# Design review: a minibinder for a Planktothricoides low-complexity protein

The target is a low-complexity protein from Planktothricoides, or possibly one domain of it.

Target sequence: MGDRRRLVWEIVNQQAEGANLEGVNLAGANLKGANLEAAYLKNATLDNAKLENANLTGANLMNANLQRATLKQAKLISATLKGANLANADLEAANLYIANLRDAQLQGINLKDANVQGAILPGGESKEAFDESDESDESDESDESDESTSN

Starting binder: MIKFITEEMIEEIIKKLKDPDQKAALQKLLKRIGLSPDASPEEILEKVKEGGEKNEDYEDFLETLLQLYKEVQ

This is the structural model for those sequences.
Amino acid sequence: MGDRRRLVWEIVNQQAEGANLEGVNLAGANLKGANLEAAYLKNATLDNAKLENANLTGANLMNANLQRATLKQAKLISATLKGANLANADLEAANLYIANLRDAQLQGINLKDANVQGAILPGGESKEAFDESDESDESDESDESDESTSN
Amino acid sequence: MIKFITEEMIEEIIKKLKDPDQKAALQKLLKRIGLSPDASPEEILEKVKEGGEKNEDYEDFLETLLQLYKEVQ
Repeated sequence: MGDRRRLVWEIVNQQAEGANLEGVNLAGANLKGANLEAAYLKNATLDNAKLENANLTGANLMNANLQRATLKQAKLISATLKGANLANADLEAANLYIANLRDAQLQGINLKDANVQGAILPGGESKEAFDESDESDESDESDESDESTSN
Repeated sequence: MIKFITEEMIEEIIKKLKDPDQKAALQKLLKRIGLSPDASPEEILEKVKEGGEKNEDYEDFLETLLQLYKEVQ
């Protein structure tokens, strides 16, 4: 819709630092490089959003849906992601210094080269080397892969 | 786990943050809860006390402040 496209344009071009974006639908939006410092994004829908290089320092992303979002090189310093859904999100090289990830869903997340120093993990512990590679999380069964028997 | 912070601990955070990114992190955290980026330790402590444990945004703020205190030790 035009209203959503206008909101995205405003975020990217007019600095949304401190903006109240609680509960907004930004699914799939292109927010690369946006300045969202200290923004209120609680309960926002950001699944599949493109947030590469965005600045989310201090942002409130509590309970936000970030499934499959791309956050490569994003700044998430001191952001709260409590309860957020980050399943399959790509946070390669993101800066999560002292971010709060308590209760977040991290299945399939990519944290390669991310800075997780001081971050509070889903169980409430600090993790200084979260990216120890132990990803034995095989996928579930996506095997209906195609069932497109109708192909 | 300790769930309170003193004015002296907040002073220590402010004094020991030398990395510009860490200073910006504190300033944006303060802005998120309605404080000036130049808020004094006393103002910060009062904000923590006002929120108490019944407001999840202030509980998150306290958790993050305590984590930052640990990081500057």

All structures and changes in binding described here are predictions, not measurements.

## 1. R32K

Binder Arg32, on helix 2, hydrogen-bonds to the target backbone at Gly58, Ala59 and Ser78. It also has a backbone hydrogen bond with target Tyr40 and lies against Gly58, Asn60 and Thr80. R32K is a far poorer predicted binder than the start and is dropped. No reliable pose emerges. Since the charge is conserved, this design probably depends on arginine's reach or its fan of hydrogen-bond donors.

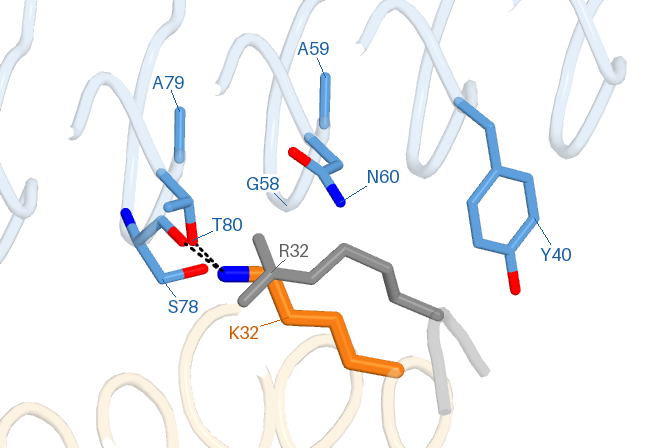
R32K, with the old side chain gray, the new one orange and target residues, including Tyr40, Gly58 and Ser78, blue. Dashes in these pictures mark polar contacts in a single prediction; a bond that most other predictions lack is treated as absent in the text.

## 2. R32T/E56G

This variant replaces the same arginine along with binder Glu56, on helix 4, which forms a salt bridge with target Lys42 and touches Met62. The pair is computed to be strongly unfavorable and is discarded. The binder cannot be placed with confidence, plausibly because threonine is too short for the arginine's bonds and glycine cannot form a salt bridge.

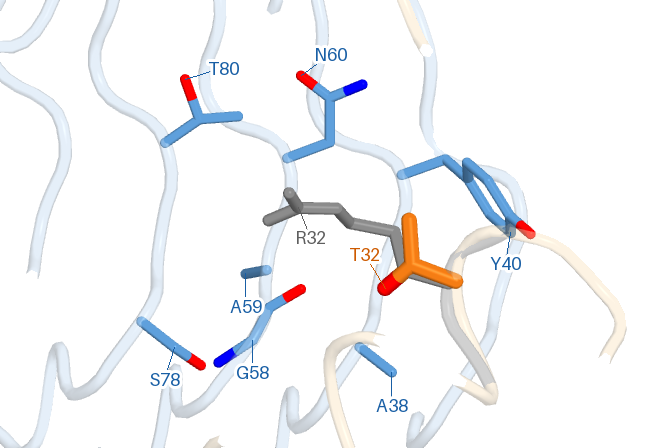
R32T laid onto the earlier pose, near target Tyr40, Gly58 and Ser78.

## 3. R32L

Leucine takes the place of binder Arg32 beside the target backbone at Gly58, Ala59 and Ser78. The result is a much poorer predicted binder, so the start remains the working design. Its pose is uncertain, but a hydrocarbon side chain cannot donate hydrogen bonds, which is a likely cause.

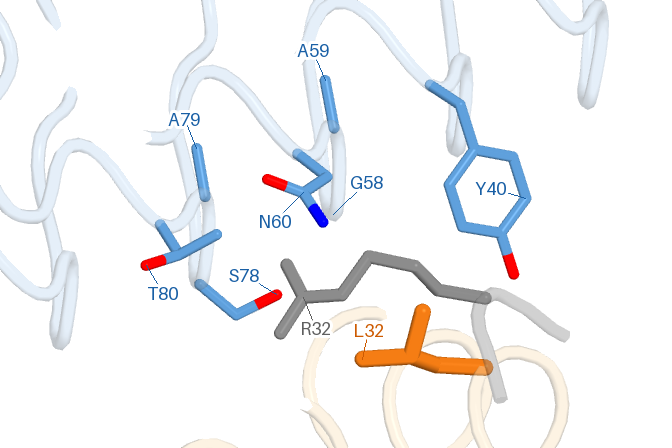
R32L beside target Tyr40, Gly58, Ala59 and Ser78.

## 4. Q67E

Binder Gln67, on helix 4, rests against target Ile98, Gly118 and Ile120 and hydrogen-bonds to the Gly118 backbone. Q67E is computed to be highly unfavorable and is not kept. There is no dependable pose to inspect. Glutamate has nearly the same shape, so the probable costs are the lost amide donor and a charge placed between nonpolar side chains.

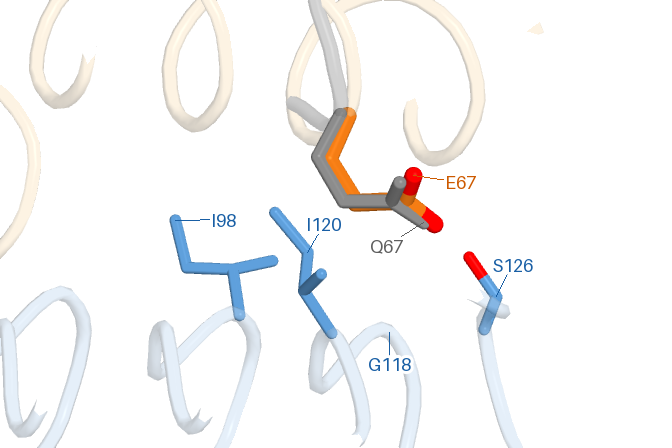
Q67E laid onto the earlier pose, among target Ile98, Gly118 and Ile120.

## 5. K28P/E71L

Binder Lys28 forms salt bridges with target Glu17 and Glu37 and touches Thr57. Binder Glu71 contacts target Tyr97 and Gly118, hydrogen-bonds to Gln117 and sits near the like charge of Glu128. Together the mutations are computed to be about neutral, and the working design stands.

Pro28 still meets target Glu37 and Thr57, and Leu71 still meets Tyr97 and Gly118. The lost polar bonds may be worth little, or relief of the charge repulsion may offset them.

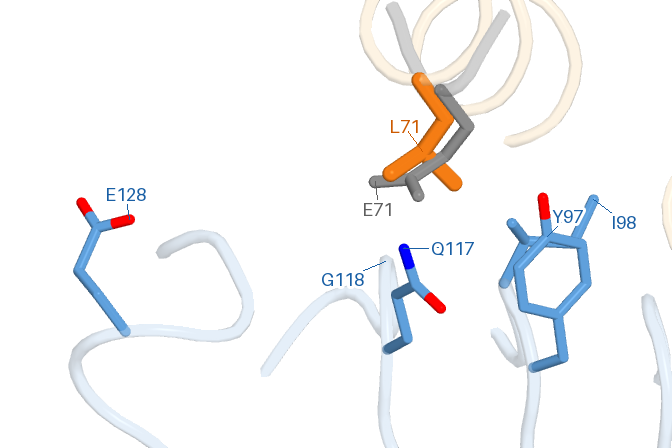
E71L with target Tyr97, Gln117, Gly118 and Glu128.

## 6. E56M/E63N

Binder Glu56 pairs with target Lys42 and touches Met62, while binder Glu63 pairs with target Arg102 and hydrogen-bonds to Asn100. Replacing both yields a far poorer predicted binder, which is set aside. No convincing complex forms. Helix 4 may need negative charge opposite these basic residues, though the two losses cannot be weighed separately.

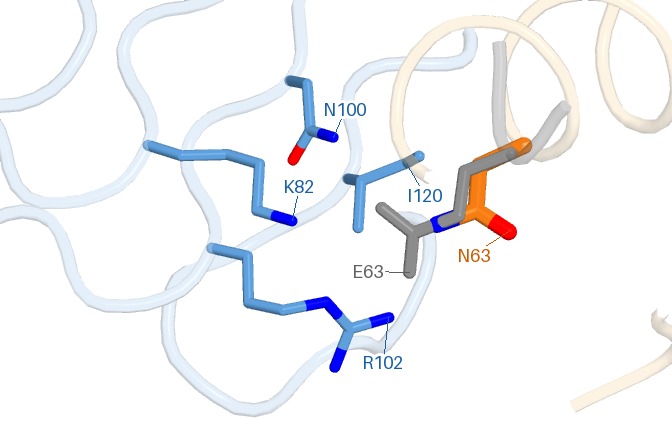
E63N laid onto the earlier pose, near target Lys82, Asn100 and Arg102.

## 7. D21N/K28V

On helix 2, binder Asp21 only grazes target Lys75 and Ile77, while Lys28 holds its salt bridges to target Glu17 and Glu37. This variant is a better predicted binder and becomes the working design.

Asn21 hydrogen-bonds to target Asn95 and leans on Tyr97, and Val28 fits against target Ala38, Thr57 and Gly58. Nearby, binder Ala25 trades a backbone bond with target Ser78 for contact with Ile98, and binder Arg32 loses its bond to target Gly58. A neutral amide and a compact nonpolar group may let the helix settle differently, but neither mutation can be credited alone.

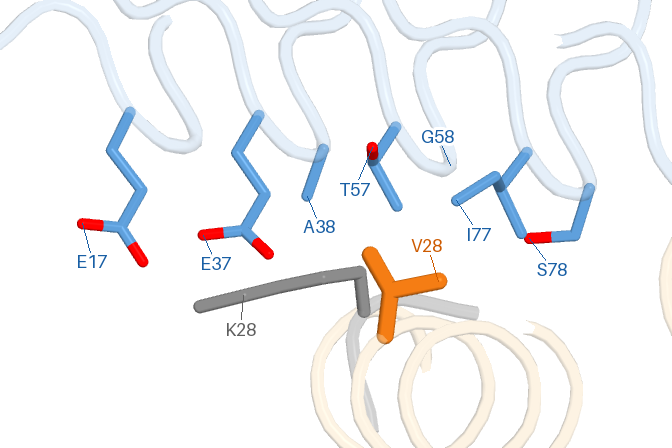
K28V among target Glu17, Glu37, Ala38, Thr57 and Gly58.

## 8. L68W

Binder Leu68, on helix 4, makes a nonpolar contact with target Ile98. Tryptophan here is computed to be very unfavorable, and leucine stays. The variant has no trustworthy pose; the large, rigid ring probably does not fit the space that leucine fills.

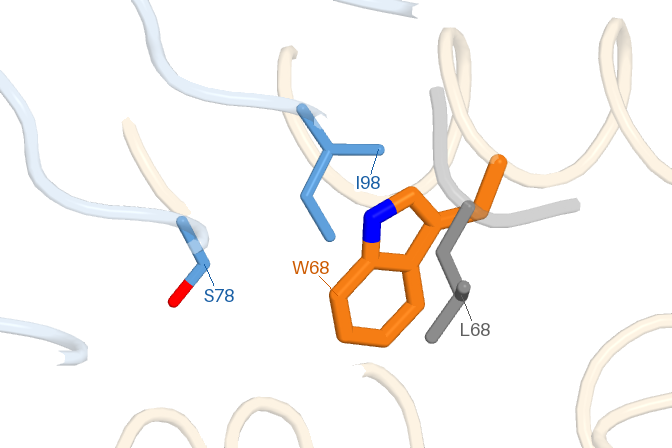
L68W beside target Ser78 and Ile98.

## 9. R32K

In the current working design, binder Arg32 only brushes target Ala38, Gly58 and Ser78. On this background R32K is computed to be favorable and is carried forward.

Lys32 lies against target Ala38 and hydrogen-bonds to the Gly58 backbone, while binder Val28 gives up its contact with Ala38. The same mutation is strongly unfavorable in variant 1, where arginine is closely engaged. After D21N/K28V there is apparently little to lose, and the slimmer lysine may suit the altered interface.

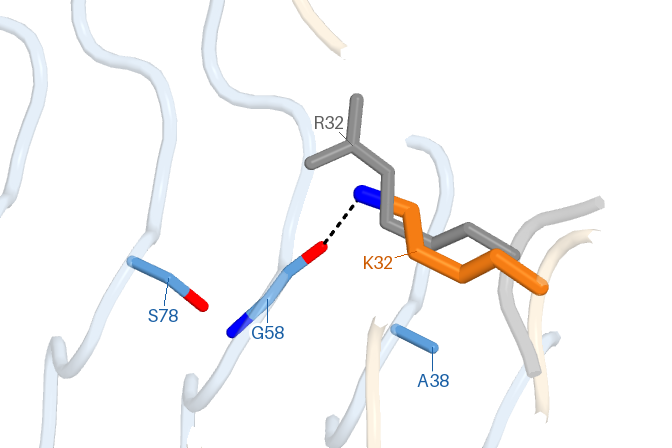
R32K with target Ala38, Gly58 and Ser78.

## 10. E42K/Y58V

Neither binder Glu42, on helix 3, nor binder Tyr58, on helix 4, has lasting contact with the target. The double mutant is a better predicted binder and takes over as the working design.

The new side chains make no steady contact either. Elsewhere, binder Glu71 gains a hydrogen bond to target Tyr97 but leaves Gly118, and binder Asp60 and Glu63 lose bonds to target Thr80 and Lys82, respectively. These shifts do not clearly explain the gain.

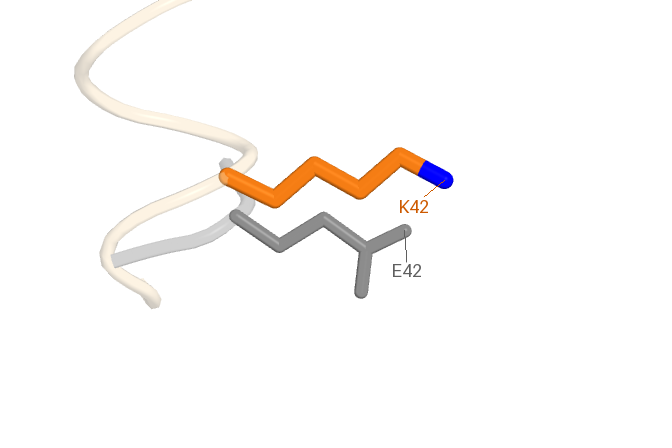
E42K, with no target residue close enough to be drawn.

## 11. N21L/V28T

Binder Asn21 bonds to target Asn95 and touches Tyr97, and binder Val28 sits against target Glu37, Thr57 and Gly58. Changing both is computed to be strongly unfavorable, so neither mutation is kept.

Leu21 contacts target Ile77 and Tyr97 but cannot bond to Asn95. Thr28 retains only target Thr57 and Gly58, and binder Lys32 moves its hydrogen bond from the target backbone at Gly58 to Ser78. The missing amide, the added polarity at position 28, or both may be responsible.

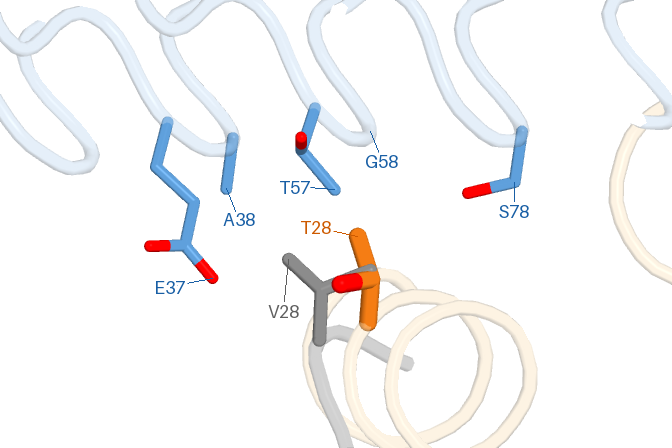
V28T near target Glu37, Thr57 and Gly58.

## 12. N21H/E71D

Binder Asn21 and Glu71 both lie against target Tyr97, with the former hydrogen-bonded to Asn95 and the latter to Tyr97 and Gln117. The variant is a much poorer predicted binder and goes no further. Its placement is unresolved. Histidine may not reproduce the amide's geometry, and aspartate, one carbon shorter than glutamate, may fall short of its partners.

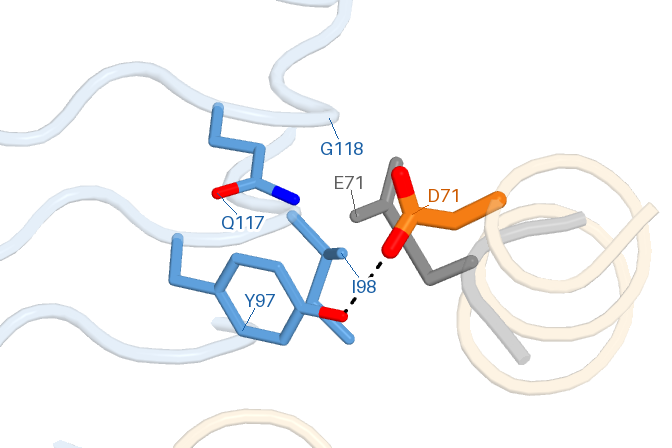
E71D with target Tyr97, Ile98, Gln117 and Gly118.

## 13. N21R/A24L

Larger side chains replace binder Asn21, the partner of target Asn95, and binder Ala24, which scarcely reaches target Thr57 and Ile77. The combination is computed to be highly unfavorable and is discarded.

Arg21 rests on target Ile77 and Tyr97 without bonding to Asn95, and Leu24 reaches target Thr57. Binder Lys31 and Asp60 lose salt bridges to target Glu37 and Lys82, although Asp60 gains hydrogen bonds to Thr80 and Asn100. The added bulk seems to displace more useful interactions than it creates.

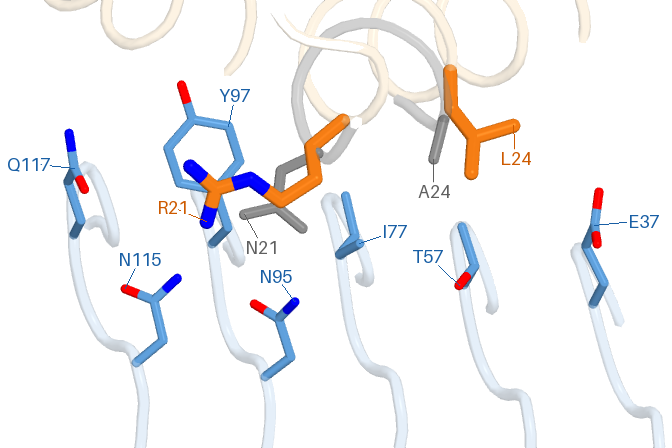
N21R/A24L near target Thr57, Ile77, Asn95 and Tyr97.

## 14. A25E/E71D

Binder Ala25 lightly touches target Ile77, Ser78 and Ile98, while binder Glu71 bonds to target Tyr97 and Gln117. This pair makes a far poorer predicted binder, leaving the working design unchanged. No reliable pose is found. A carboxylate may be too large and polar beside the isoleucines, but E71D, shared with variant 12, could also contribute.

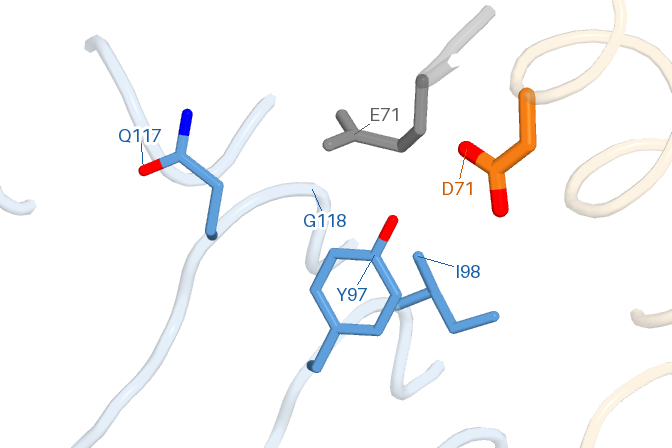
E71D beside target Tyr97 and Gln117.

## 15. L68Q/K70G

Binder Leu68 contacts target Ile98, whereas binder Lys70 has no consistent partner on the target. The mutations are computed to be very unfavorable and are dropped. The binding pose is undetermined. Glutamine probably weakens the nonpolar contact, and glycine may loosen helix 4.

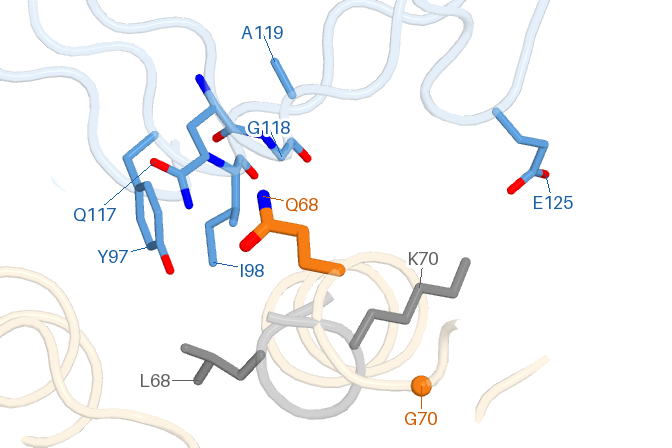
L68Q/K70G laid onto the earlier pose, near target Tyr97, Ile98 and Gly118.

## 16. L29Q/D60N

Binder Leu29, on helix 2, makes no persistent target contact. Binder Asp60, on helix 4, touches target Thr80 and forms a salt bridge with Lys82. The variant is a better predicted binder and becomes the working design.

Gln29 hydrogen-bonds to both the backbone and side chain of target Ser78. Binder Asn60 stays against target Thr80 without the salt bridge. Binder Lys32 and Asp57 gain interactions with target Tyr40, and binder Glu56 bonds to the target's Asn60. Engaging Ser78 with an amide is a plausible source of the gain, though neither mutation is tested alone.

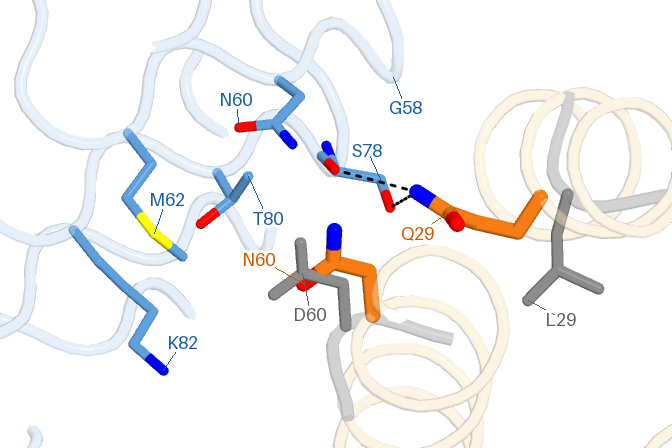
L29Q/D60N with target Ser78, Thr80 and Lys82.

## 17. L26Y/E63D

Binder Leu26 has no stable target contact, and binder Glu63 now pairs with target Lys82 and hydrogen-bonds to Asn100. Predicted binding is essentially unchanged, and the mutations are not adopted. Tyr26 finds no steady partner and Asp63 keeps both interactions, suggesting that a shorter acid suffices here.

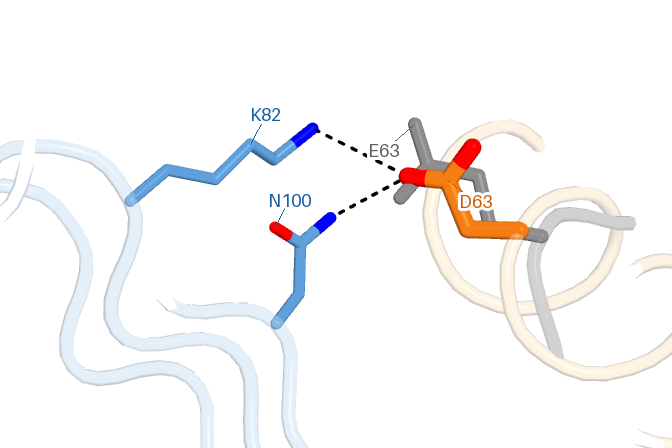
E63D beside target Lys82 and Asn100.

## 18. E71N

Binder Glu71 lies along target Tyr97 and hydrogen-bonds to it and to Gln117. E71N is computed to be unfavorable, so glutamate is retained. Asn71 only skims target Tyr97, Ile98, Gln117 and Gly118. Lost reach is a likely reason, consistent with both E71D variants; leucine, tolerated in variant 5, still makes contact with Tyr97.

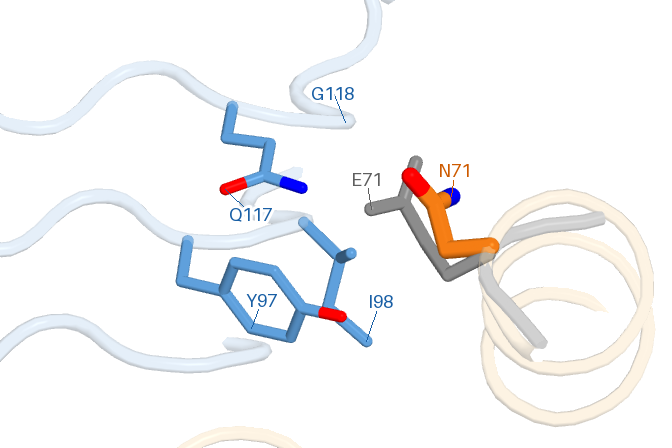
E71N near target Tyr97, Ile98, Gln117 and Gly118.

## 19. K47R

Binder Lys47, on helix 3, has no sustained contact with the target. K47R is neither a better nor a poorer predicted binder to any clear degree, and it is not kept. Arginine also finds no target partner, so this charge-conserving swap probably leaves the interface alone.

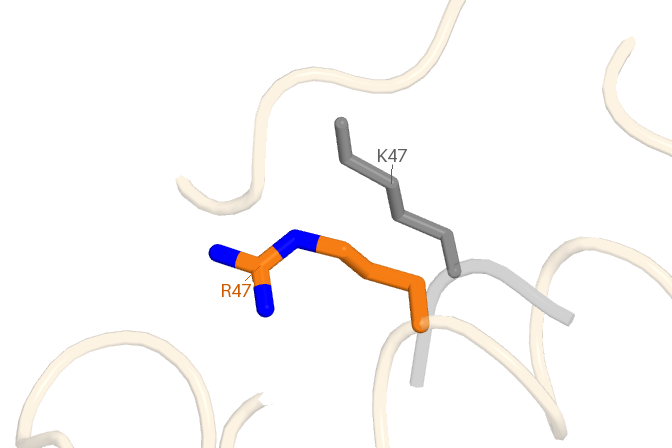
K47R, with no target residue near enough to be shown.

## The final design and what the target favors

The best design is variant 16, which carries D21N/K28V/L29Q/R32K/E42K/Y58V/D60N. It is a far better predicted binder than the start, and its interface is modelled with confidence.

Final binder: MIKFITEEMIEEIIKKLKDPNQKAALQVQLKKIGLSPDASPKEILEKVKEGGEKNEDVENFLETLLQLYKEVQ

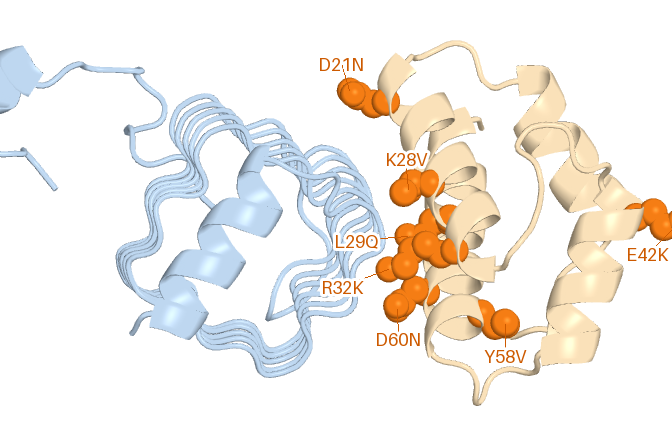
The final complex, with the target pale blue, the binder pale orange and side chains that differ from the start as orange spheres.

The predictions favor a binder that lays helices 2 and 4 across the target's loops. On helix 2, they favor asparagine at position 21 for target Asn95 and Tyr97, alanine at 25 beside Ile98, compact valine at 28 against Thr57 and Gly58, and glutamine at 29 for Ser78. These preferences come from paired mutations. Binder Lys31 pairs with target Glu17, and position 32 suits a long, basic donor to the target backbone: arginine at the start, lysine once D21N/K28V is present.

On helix 4, the favored pattern has acids at 56, 59 and 63 facing target Lys42 and Lys82, with aspartate at 57 bonding to Tyr40. It continues with neutral glutamine at 67 for the target's Gly118 backbone, leucine at 68 against Ile98, and a side chain at 71 that reaches Tyr97, as glutamate does.

The predictions argue against short or nonpolar residues at binder position 32, an acid at 67, a bulky ring at 68, shortening 71, and neutralizing 56 and 63 together. Less directly, they discourage replacing Asn21, enlarging Ala24 or Ala25, and making position 68 polar. Because R32K reverses its computed effect, a rejected mutation can deserve another look after its neighbors change.